How does a binder grip a surface where exposed backbone, nonpolar side chains and charges of both signs lie side by side? This site on a bacterial protein-L-isoaspartate O-methyltransferase poses that problem to a nanobody, since any polar group taken out of water needs a new partner. All structures here are computed, so every effect on binding is a prediction, not a measurement.

Target: MTELLTLTPESRVLEIGTGSGYQTAILAHLVHHVCSVERIKSLQWQARRRLKQLDLHNVSTRHGDGWQGWQARAPFDAIIVTAAPPEIPTALLAQLDDEGVLVLPVGEEHQFLKRIRRRGNEFIIDTVEAVRFVPLVKGGAGLRPGLFQVFFA

Starting nanobody: EVQLVESGGGVVQPGGSLRLSCAASGFTFSKYLMEWVRQAPGKGPEWVSSILADGTYTVYADSVKGRFTISRDNSKNTLYLQMNSLRPEDTALYYCARGDGGGGIRISISPDYSSQGTLVTVSS

Co-folded model of the target and the binder:
Amino acid sequence: MTELLTLTPESRVLEIGTGSGYQTAILAHLVHHVCSVERIKSLQWQARRRLKQLDLHNVSTRHGDGWQGWQARAPFDAIIVTAAPPEIPTALLAQLDDEGVLVLPVGEEHQFLKRIRRRGNEFIIDTVEAVRFVPLVKGGAGLRPGLFQVFFA
Amino acid sequence: EVQLVESGGGVVQPGGSLRLSCAASGFTFSKYLMEWVRQAPGKGPEWVSSILADGTYTVYADSVKGRFTISRDNSKNTLYLQMNSLRPEDTALYYCARGDGGGGIRISISPDYSSQGTLVTVSS
């Protein structure tokens, strides 16, 4: 996934799904700044602690809804999503800088890794390969409550 | 009841152009992202393009970028696909689809269309 993002040391990166913080730490060594969003508060706090222990100062973490990205820190040169939404979140497209790259798995039962490149108000999507990631759960109530929480524990 | 009616398909030579239309009824068209999906003979459905409800962003599969243009007219409840520089591999049955209100672009569309679609044949 990371190699598909066209990263430089000057890149500003949004990561959706901090998880353990492992991927976040790798990104932090490659780019100017990493903003990382985690839906599960306990995971976000654990990852933040680990990143601090690694003395990584170019990382910002946030507990929040991954479908909404991180608008206050937008735009980003690259966005990486480590959980699979059934559809491409349009908020993440809007938060790409011009020429930016979004890489994410998309689907439910059948998931494919997509690479999306922004060109002004147009977005171009490449399908890379079949994959299997945990679902990216929205913060919305009532659609599929509680089912996906188990996958992030 | 939601209804989507596609038109504008036909037979065209390679390099030619066609403009597809999708007339929508039974829902508030301007509140929904709309998409074009195609299915070539003997193949599964392939997403082609999407447009946001207000038309601000357009999204294309790499295979059609630079050749196809999606647009919409919310005053006429109509979705369009302008297809230029057509190739034999563009031969397919083309369907329009409504996105949901969830703020996403649907890529993995199951073929559960009640509409007939509109056939595009690019003849050699």
């Amino acid at each position: 996934m990371t190699e598909l993002l066209t990263l430089t040391p000057e890149s500003r990166v949004l990561e959706i799904g901090t998880g353990s913080g492992y991927q976040t730490a790798i990104l932090a060594h490659l780019v100017h700044h990493v903003c990382s969003v985690e839906r599960i508060k306990s995971l976000q706090w654990q990852a933040r602690r680990r990143l601090k222990q690694l003395d990584l100062h170019n990382v910002s973490t946030r507990h929040g809804d991954g479908w909404q990205g991180w608008q206050a820190r937008a735009p980003f040169d690259a966005i990486i999503v480590t959980a699979a939404p059934p559809e491409i979140p349009t908020a993440l497209l809007a938060q790409l800088d011009d020429e930016g790259v979004l890489v994410l798995p998309v689907g439910e039962e059948h998931q494919f890794l997509k690479r999306i490149r922004r060109r002004g108000n147009e977005f171009i999507i490449d399908t890379v390969e079949a994959v299997r990631f945990v679902p990216l759960v929205k913060g919305g109530a009532g659609l599929r409550p509680g089912l996906f929480q188990v996958f992030f524990a | 009841e939601v209804q989507l009616v596609e038109s504008g398909g036909g037979v065209v030579q390679p390099g030619g152009s066609l403009r597809l239309s999708c007339a929508a009824s039974g829902f508030t068209f301007s509140k929904y992202l709309m998409e074009w999906v195609r299915q070539a003979p003997g193949k599964g459905p392939e997403w082609v393009s999407s447009i946001l409800a207000d038309g601000t962003y357009t999204v294309y599969a790499d295979s059609v970028k630079g050749r196809f243009t999606i647009s919409r007219d919310n005053s006429k409840n109509t979705l369009y696909l302008q297809m230029n520089s057509l190739r034999p591999e563009d031969t397919a049955l083309y369907y329009c689809a409504r996105g949901d209100g969830g703020g996403g672009i649907r890529i993995s569309i199951s073929p559960d269309y009640s509409s007939q679609g509109t056939l595009v044949t690019v003849s050699s």

Residues are numbered sequentially along each chain, without an antibody scheme. Each round makes substitutions in the template, the best binder so far, and is judged against it.

In round 1, what does T58→K do in CDR2, where the threonine's backbone hydrogen-bonds to the backbone of target N121 and F123?

Result: The variant ranks better and becomes the template. K58 makes the same backbone bonds, so the contacts do not explain the gain.

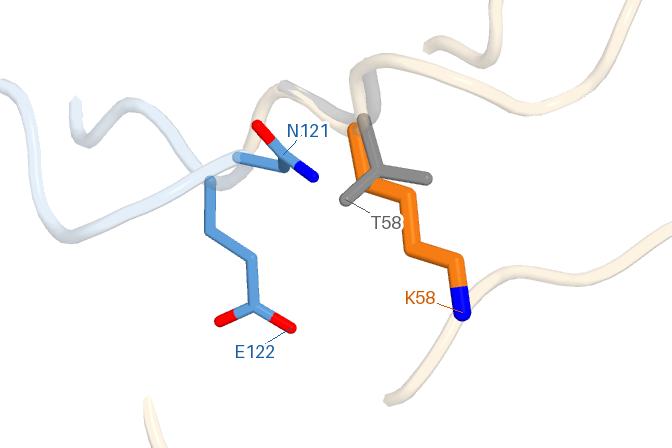
T58→K, with the old side chain in gray, the new one in orange, and target N121 and E122 in blue. In every panel, a dashed line is a polar contact in that particular model; the discussion ignores those that don't recur across predictions.

Binder G103 hydrogen-bonds through its backbone to target T90. How does G103→L fare in round 2?

Result: It ranks far worse, and no reliable binding arrangement emerges. Leucine may fit this spot poorly, though the cause is uncertain.

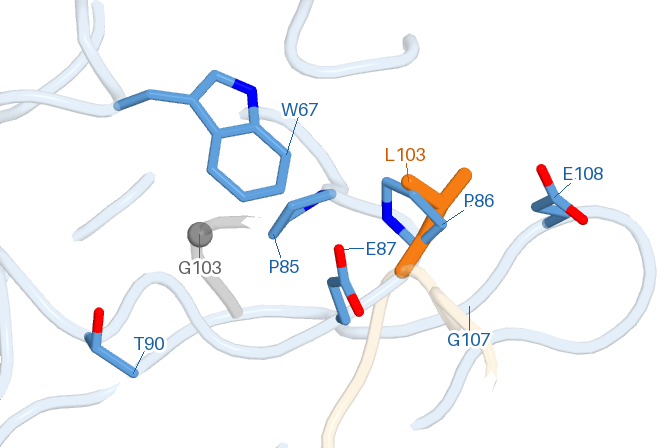
G103→L laid onto the template's pose, near target W67, E87 and T90.

What follows from I105→S in round 3, given that the isoleucine rests against target T90 and pairs its backbone with target I88?

Result: The modelled interaction gets much weaker, and the binder cannot be placed with confidence. Serine is small and polar, and probably cannot replace the isoleucine's nonpolar contact.

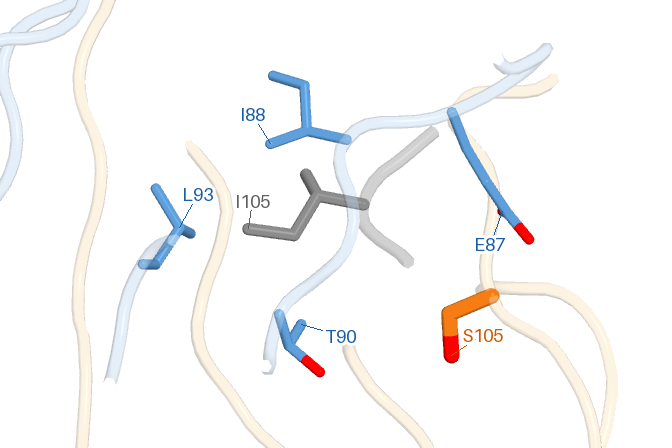
I105→S laid onto the template's pose, near target I88, T90 and L93.

Round 4 takes the same isoleucine, beside target I88 and T90. What about I105→Q?

Result: This substitution is expected to reduce affinity sharply, and it yields no convincing complex. Glutamine is longer than serine, so length alone seems no substitute for isoleucine's shape and nonpolar surface.

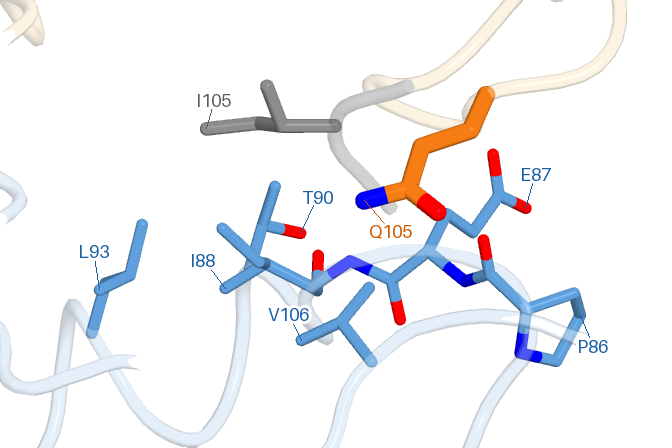
I105→Q laid onto the template's pose, near target I88, T90, L93 and V106.

In CDR2, Y57 lies against target A94, N121 and F123, while binder R106 only grazes target E87. What does Y57→G + R106→K do in round 5?

Result: The pair ranks far worse, with no dependable placement. Losing the aromatic ring is the likelier cause, but this round does not separate the substitutions.

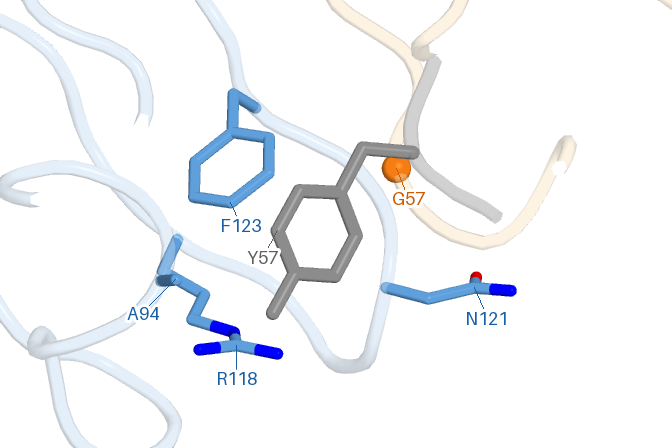
Y57→G with target A94, R118, N121 and F123.

How does Y57→D alone fare in round 6, at that same contact with target A94, N121 and F123?

Result: Predicted binding is much weaker, and the binder's position is again unresolved. A short, charged side chain is probably a poor partner for the target's alanine and phenylalanine.

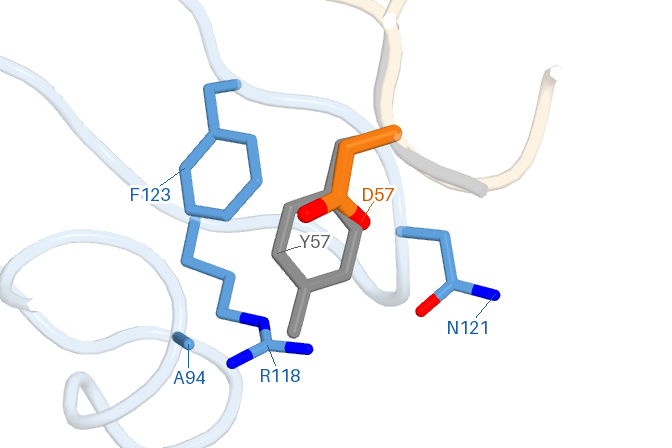
Y57→D laid onto the template's pose, near target A94, R118, N121 and F123.

Round 7 returns to the glycine whose backbone bonds to target T90. What is the effect of G103→D?

Result: The modelled interaction gets stronger, and D103 joins K58 in the template. The aspartate keeps backbone bonding to target T90, leans on target W67 and forms a salt bridge with target K138. Binder R106 also settles against target E87. The new charge pair plausibly helps anchor this stretch.

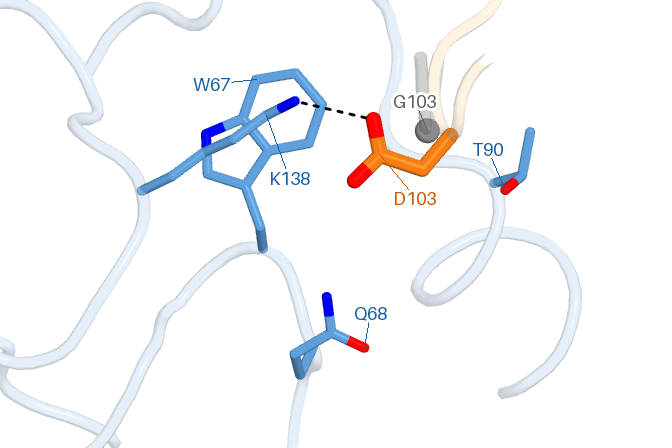
G103→D with target W67, Q68, T90 and K138.

Binder G104 lightly brushes target W67 and E87 through T90, and binder I107 sits against target I88 and K114. What comes of G104→Q + I107→Q in round 8?

Result: A large loss of affinity is predicted, without a credible bound structure. Glutamine may crowd the space at 104, though either substitution could contribute.

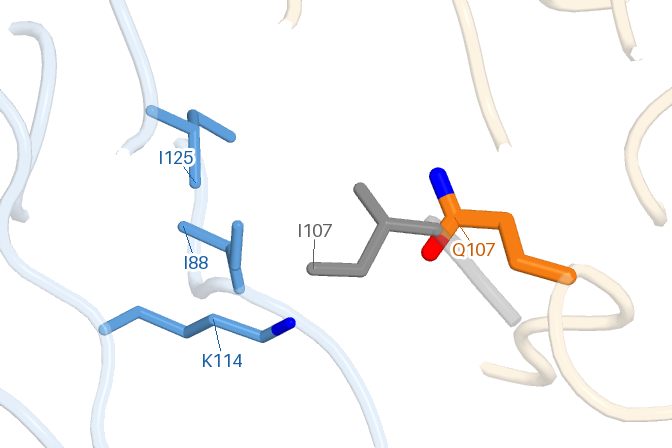
I107→Q laid onto the template's pose, near target I88, K114 and I125.

In round 9, how does K58→L + G104→L rank, when the lysine pairs its backbone with target N121 and F123 and the glycine skims target W67 and E87 through T90?

Result: It ranks far worse and gives no trustworthy complex. Leucine could in principle keep the backbone bonds at 58, so suspicion falls on 104, without proof.

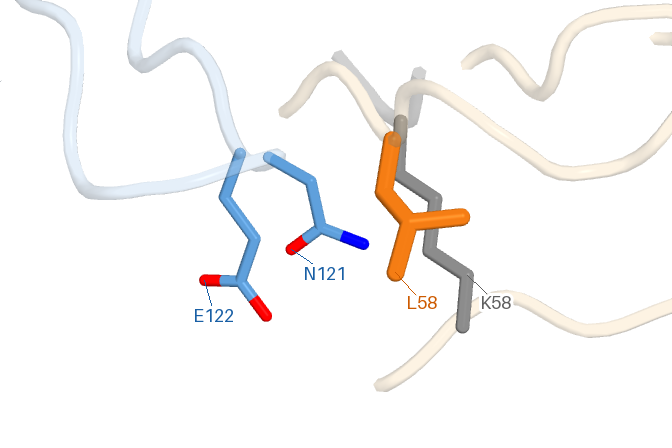
K58→L with target N121 and E122.

Round 10 alters only that glycine, with its faint contacts around target E87. What does G104→T do?

Result: The modelled interaction becomes much weaker. T104 touches and hydrogen-bonds to target E87, but binder D103 loses its contact with target W67 and its salt bridge to target K138. A side chain here appears to dislodge its neighbor, costing more than it gains.

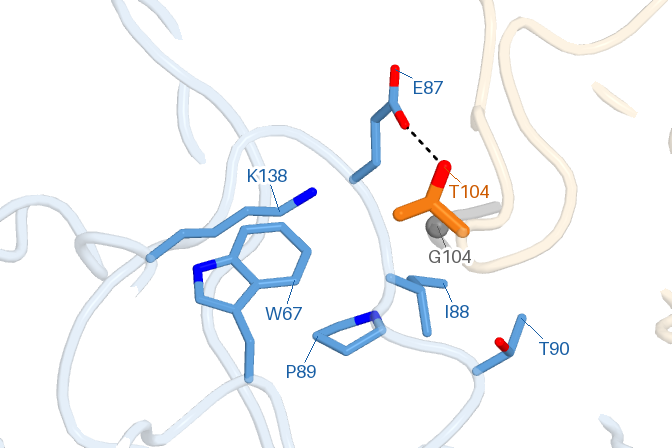
G104→T with target W67, E87, T90 and K138.

What happens in round 11 with Y57→L, replacing the ring that covers target A94, N121 and F123?

Result: The variant ranks far worse. L57 still reaches target A94 and F123 but loses N121. Nonpolar character alone seems insufficient, and tyrosine's broad ring or polar tip probably matters.

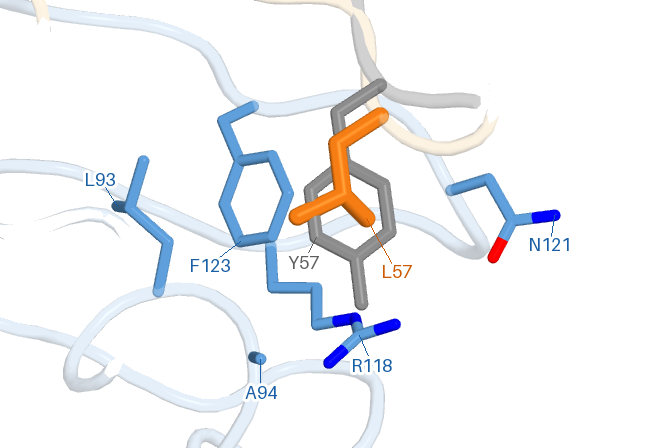
Y57→L with target L93, A94, R118, N121 and F123.

Binder D103 touches target W67, bonds to T90 and pairs its charge with K138. How does D103→I compare in round 12?

Result: It is expected to reduce affinity. I103 retains the W67 contact and some bonding to T90, but loses the salt bridge and the backbone pairing. Binder R106 and I107 also lose their packing against target E87 and K114, respectively. The aspartate seems to supply more than bulk.

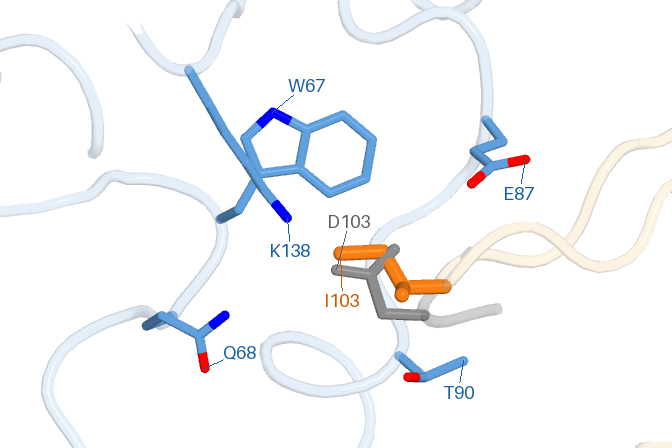
D103→I with target W67, E87, T90 and K138.

In CDR2, T56 scarcely reaches target N121, while binder D103 engages target W67, T90 and K138. What does T56→P + D103→Y bring in round 13?

Result: The combination ranks worse. P56 now rests on target N121, and binder L52 on target T90. Y103 keeps the backbone bonds to T90 but loses the W67 and K138 contacts. The missing salt bridge would fit round 12, although proline may share responsibility.

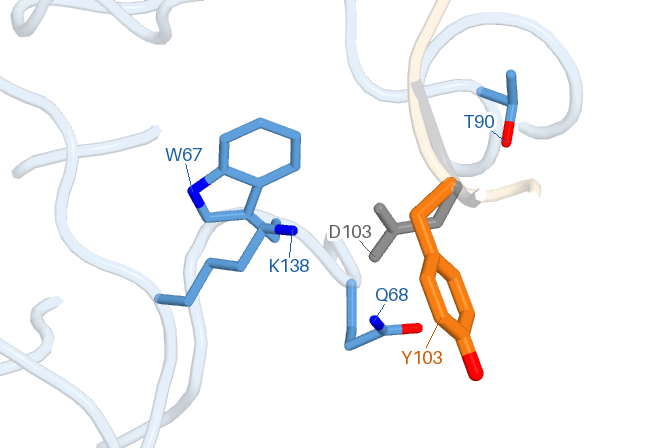
D103→Y with target W67, Q68, T90 and K138.

Round 14 swaps the isoleucine beside target I88 and T90 for its isomer. How does I105→L fare?

Result: Predicted affinity falls steeply, and no clear binding mode remains. Since leucine is also nonpolar, shape probably matters here. Isoleucine branches next to the backbone, which may favor the extended conformation suited to pairing with target I88.

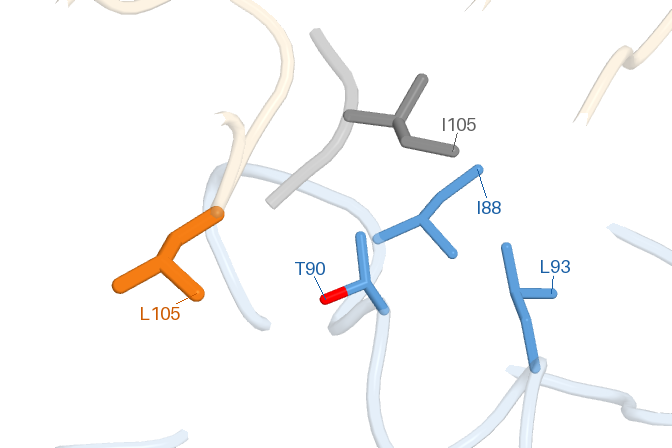
I105→L laid onto the template's pose, near target I88, T90 and L93.

Binder D100 sits near the similarly charged target E87, and binder I107 contacts target I88 and K114. What does D100→S + I107→Q do in round 15?

Result: The pair is expected to enhance affinity, and both substitutions enter the template. S100 just grazes target E87, while Q107 lies against target I88 and I125. Relief of charge repulsion is a plausible reason, but neither substitution is tested alone. Q107 is tolerated here, which points toward G104→Q as the trouble in round 8.

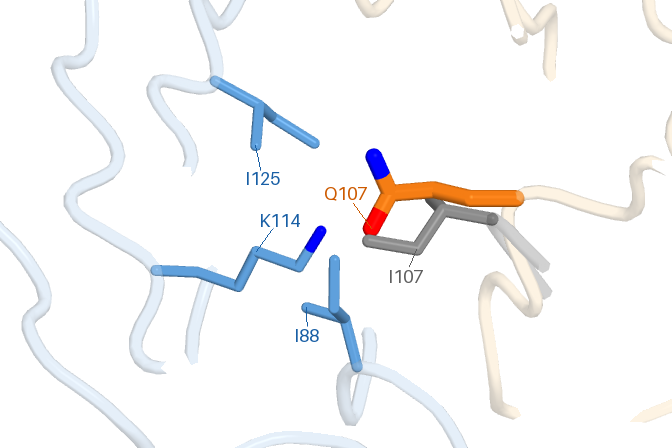
I107→Q with target I88, K114 and I125.

In round 16, what follows from G104→N, where the glycine makes only glancing contact with target E87, I88 and T90?

Result: The modelled interaction gets far weaker. The binder shifts, N104 finds no lasting partner, and D103 loses its contact with target W67, its backbone pairing with T90 and its salt bridge to K138. As with threonine, the likely loss is glycine's small size or backbone freedom.

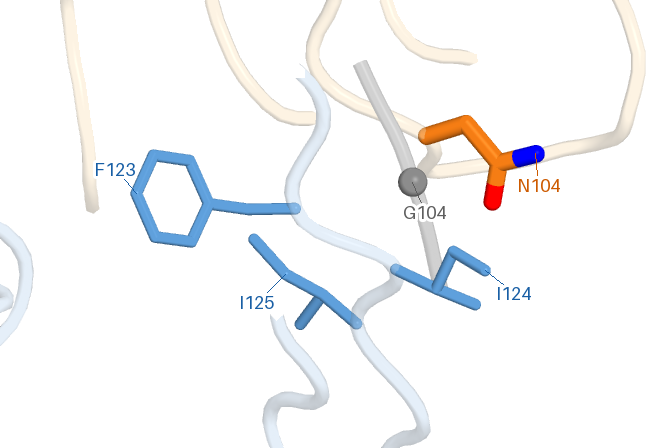
G104→N, with the template laid onto the variant's pose and target F123, I124 and I125 drawn.

In CDR1, L33 has no consistent contact with the target. What does L33→S do in round 17?

Result: The variant ranks better and becomes the template. S33 has no consistent target contact either, but binder S100 gains a hydrogen bond to target E87. The effect may be indirect, and the contacts do not show how it arises.

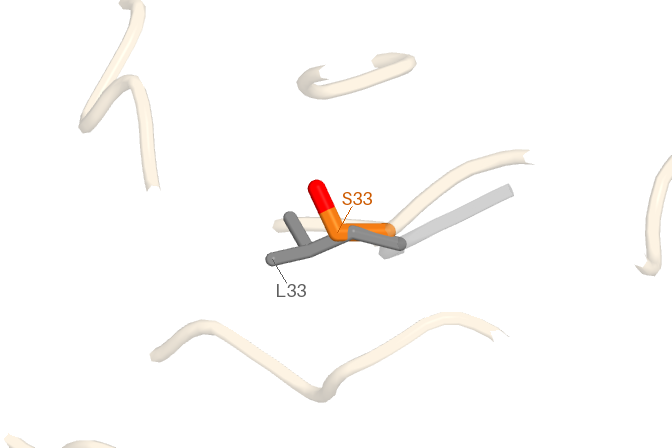
L33→S, with no target residue close enough to be drawn.

Which design ranks best overall? It carries L33→S + T58→K + D100→S + G103→D + I107→Q, ranks far better than the start, and has a confidently predicted interface.

Final nanobody: EVQLVESGGGVVQPGGSLRLSCAASGFTFSKYSMEWVRQAPGKGPEWVSSILADGTYKVYADSVKGRFTISRDNSKNTLYLQMNSLRPEDTALYYCARGSGGDGIRQSISPDYSSQGTLVTVSS

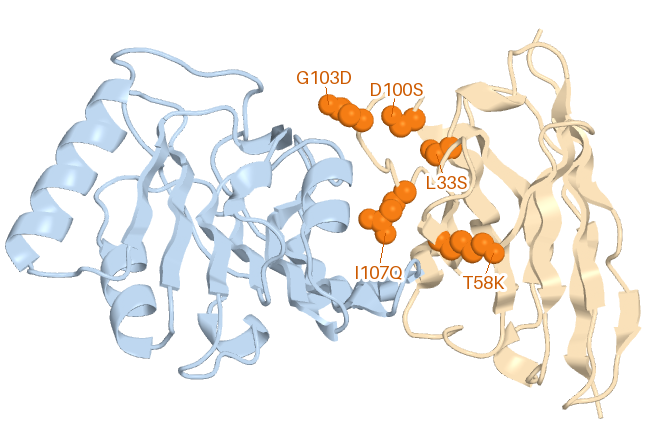
The whole final complex, with the target in pale blue, the binder in pale orange, and side chains that differ from the start as orange spheres.

What does this target want from a binder? The predictions favor backbone pairing supported by well-fitted side chains. Along target N121 through I125, binder K58, Y60 and D62 supply the backbone bonds. Binder W47 and V59 cover target I125, and binder D62 forms a salt bridge with target R117. At binder position 57, tyrosine is preferred, spreading over target L93, A94, N121 and F123.

Around target E87 through T90, the predictions favor a binder with aspartate at 103 to meet target K138, glycine at 104, and isoleucine at 105. Target E87 takes a hydrogen bond from binder S100 and a salt bridge from binder R106, which suggests keeping negative charge away from position 100. Glutamine is accepted at binder 107, and serine is favored at 33. The models argue against adding a side chain at 104, giving up the charge at 103, or replacing Y57 or I105, even with leucine.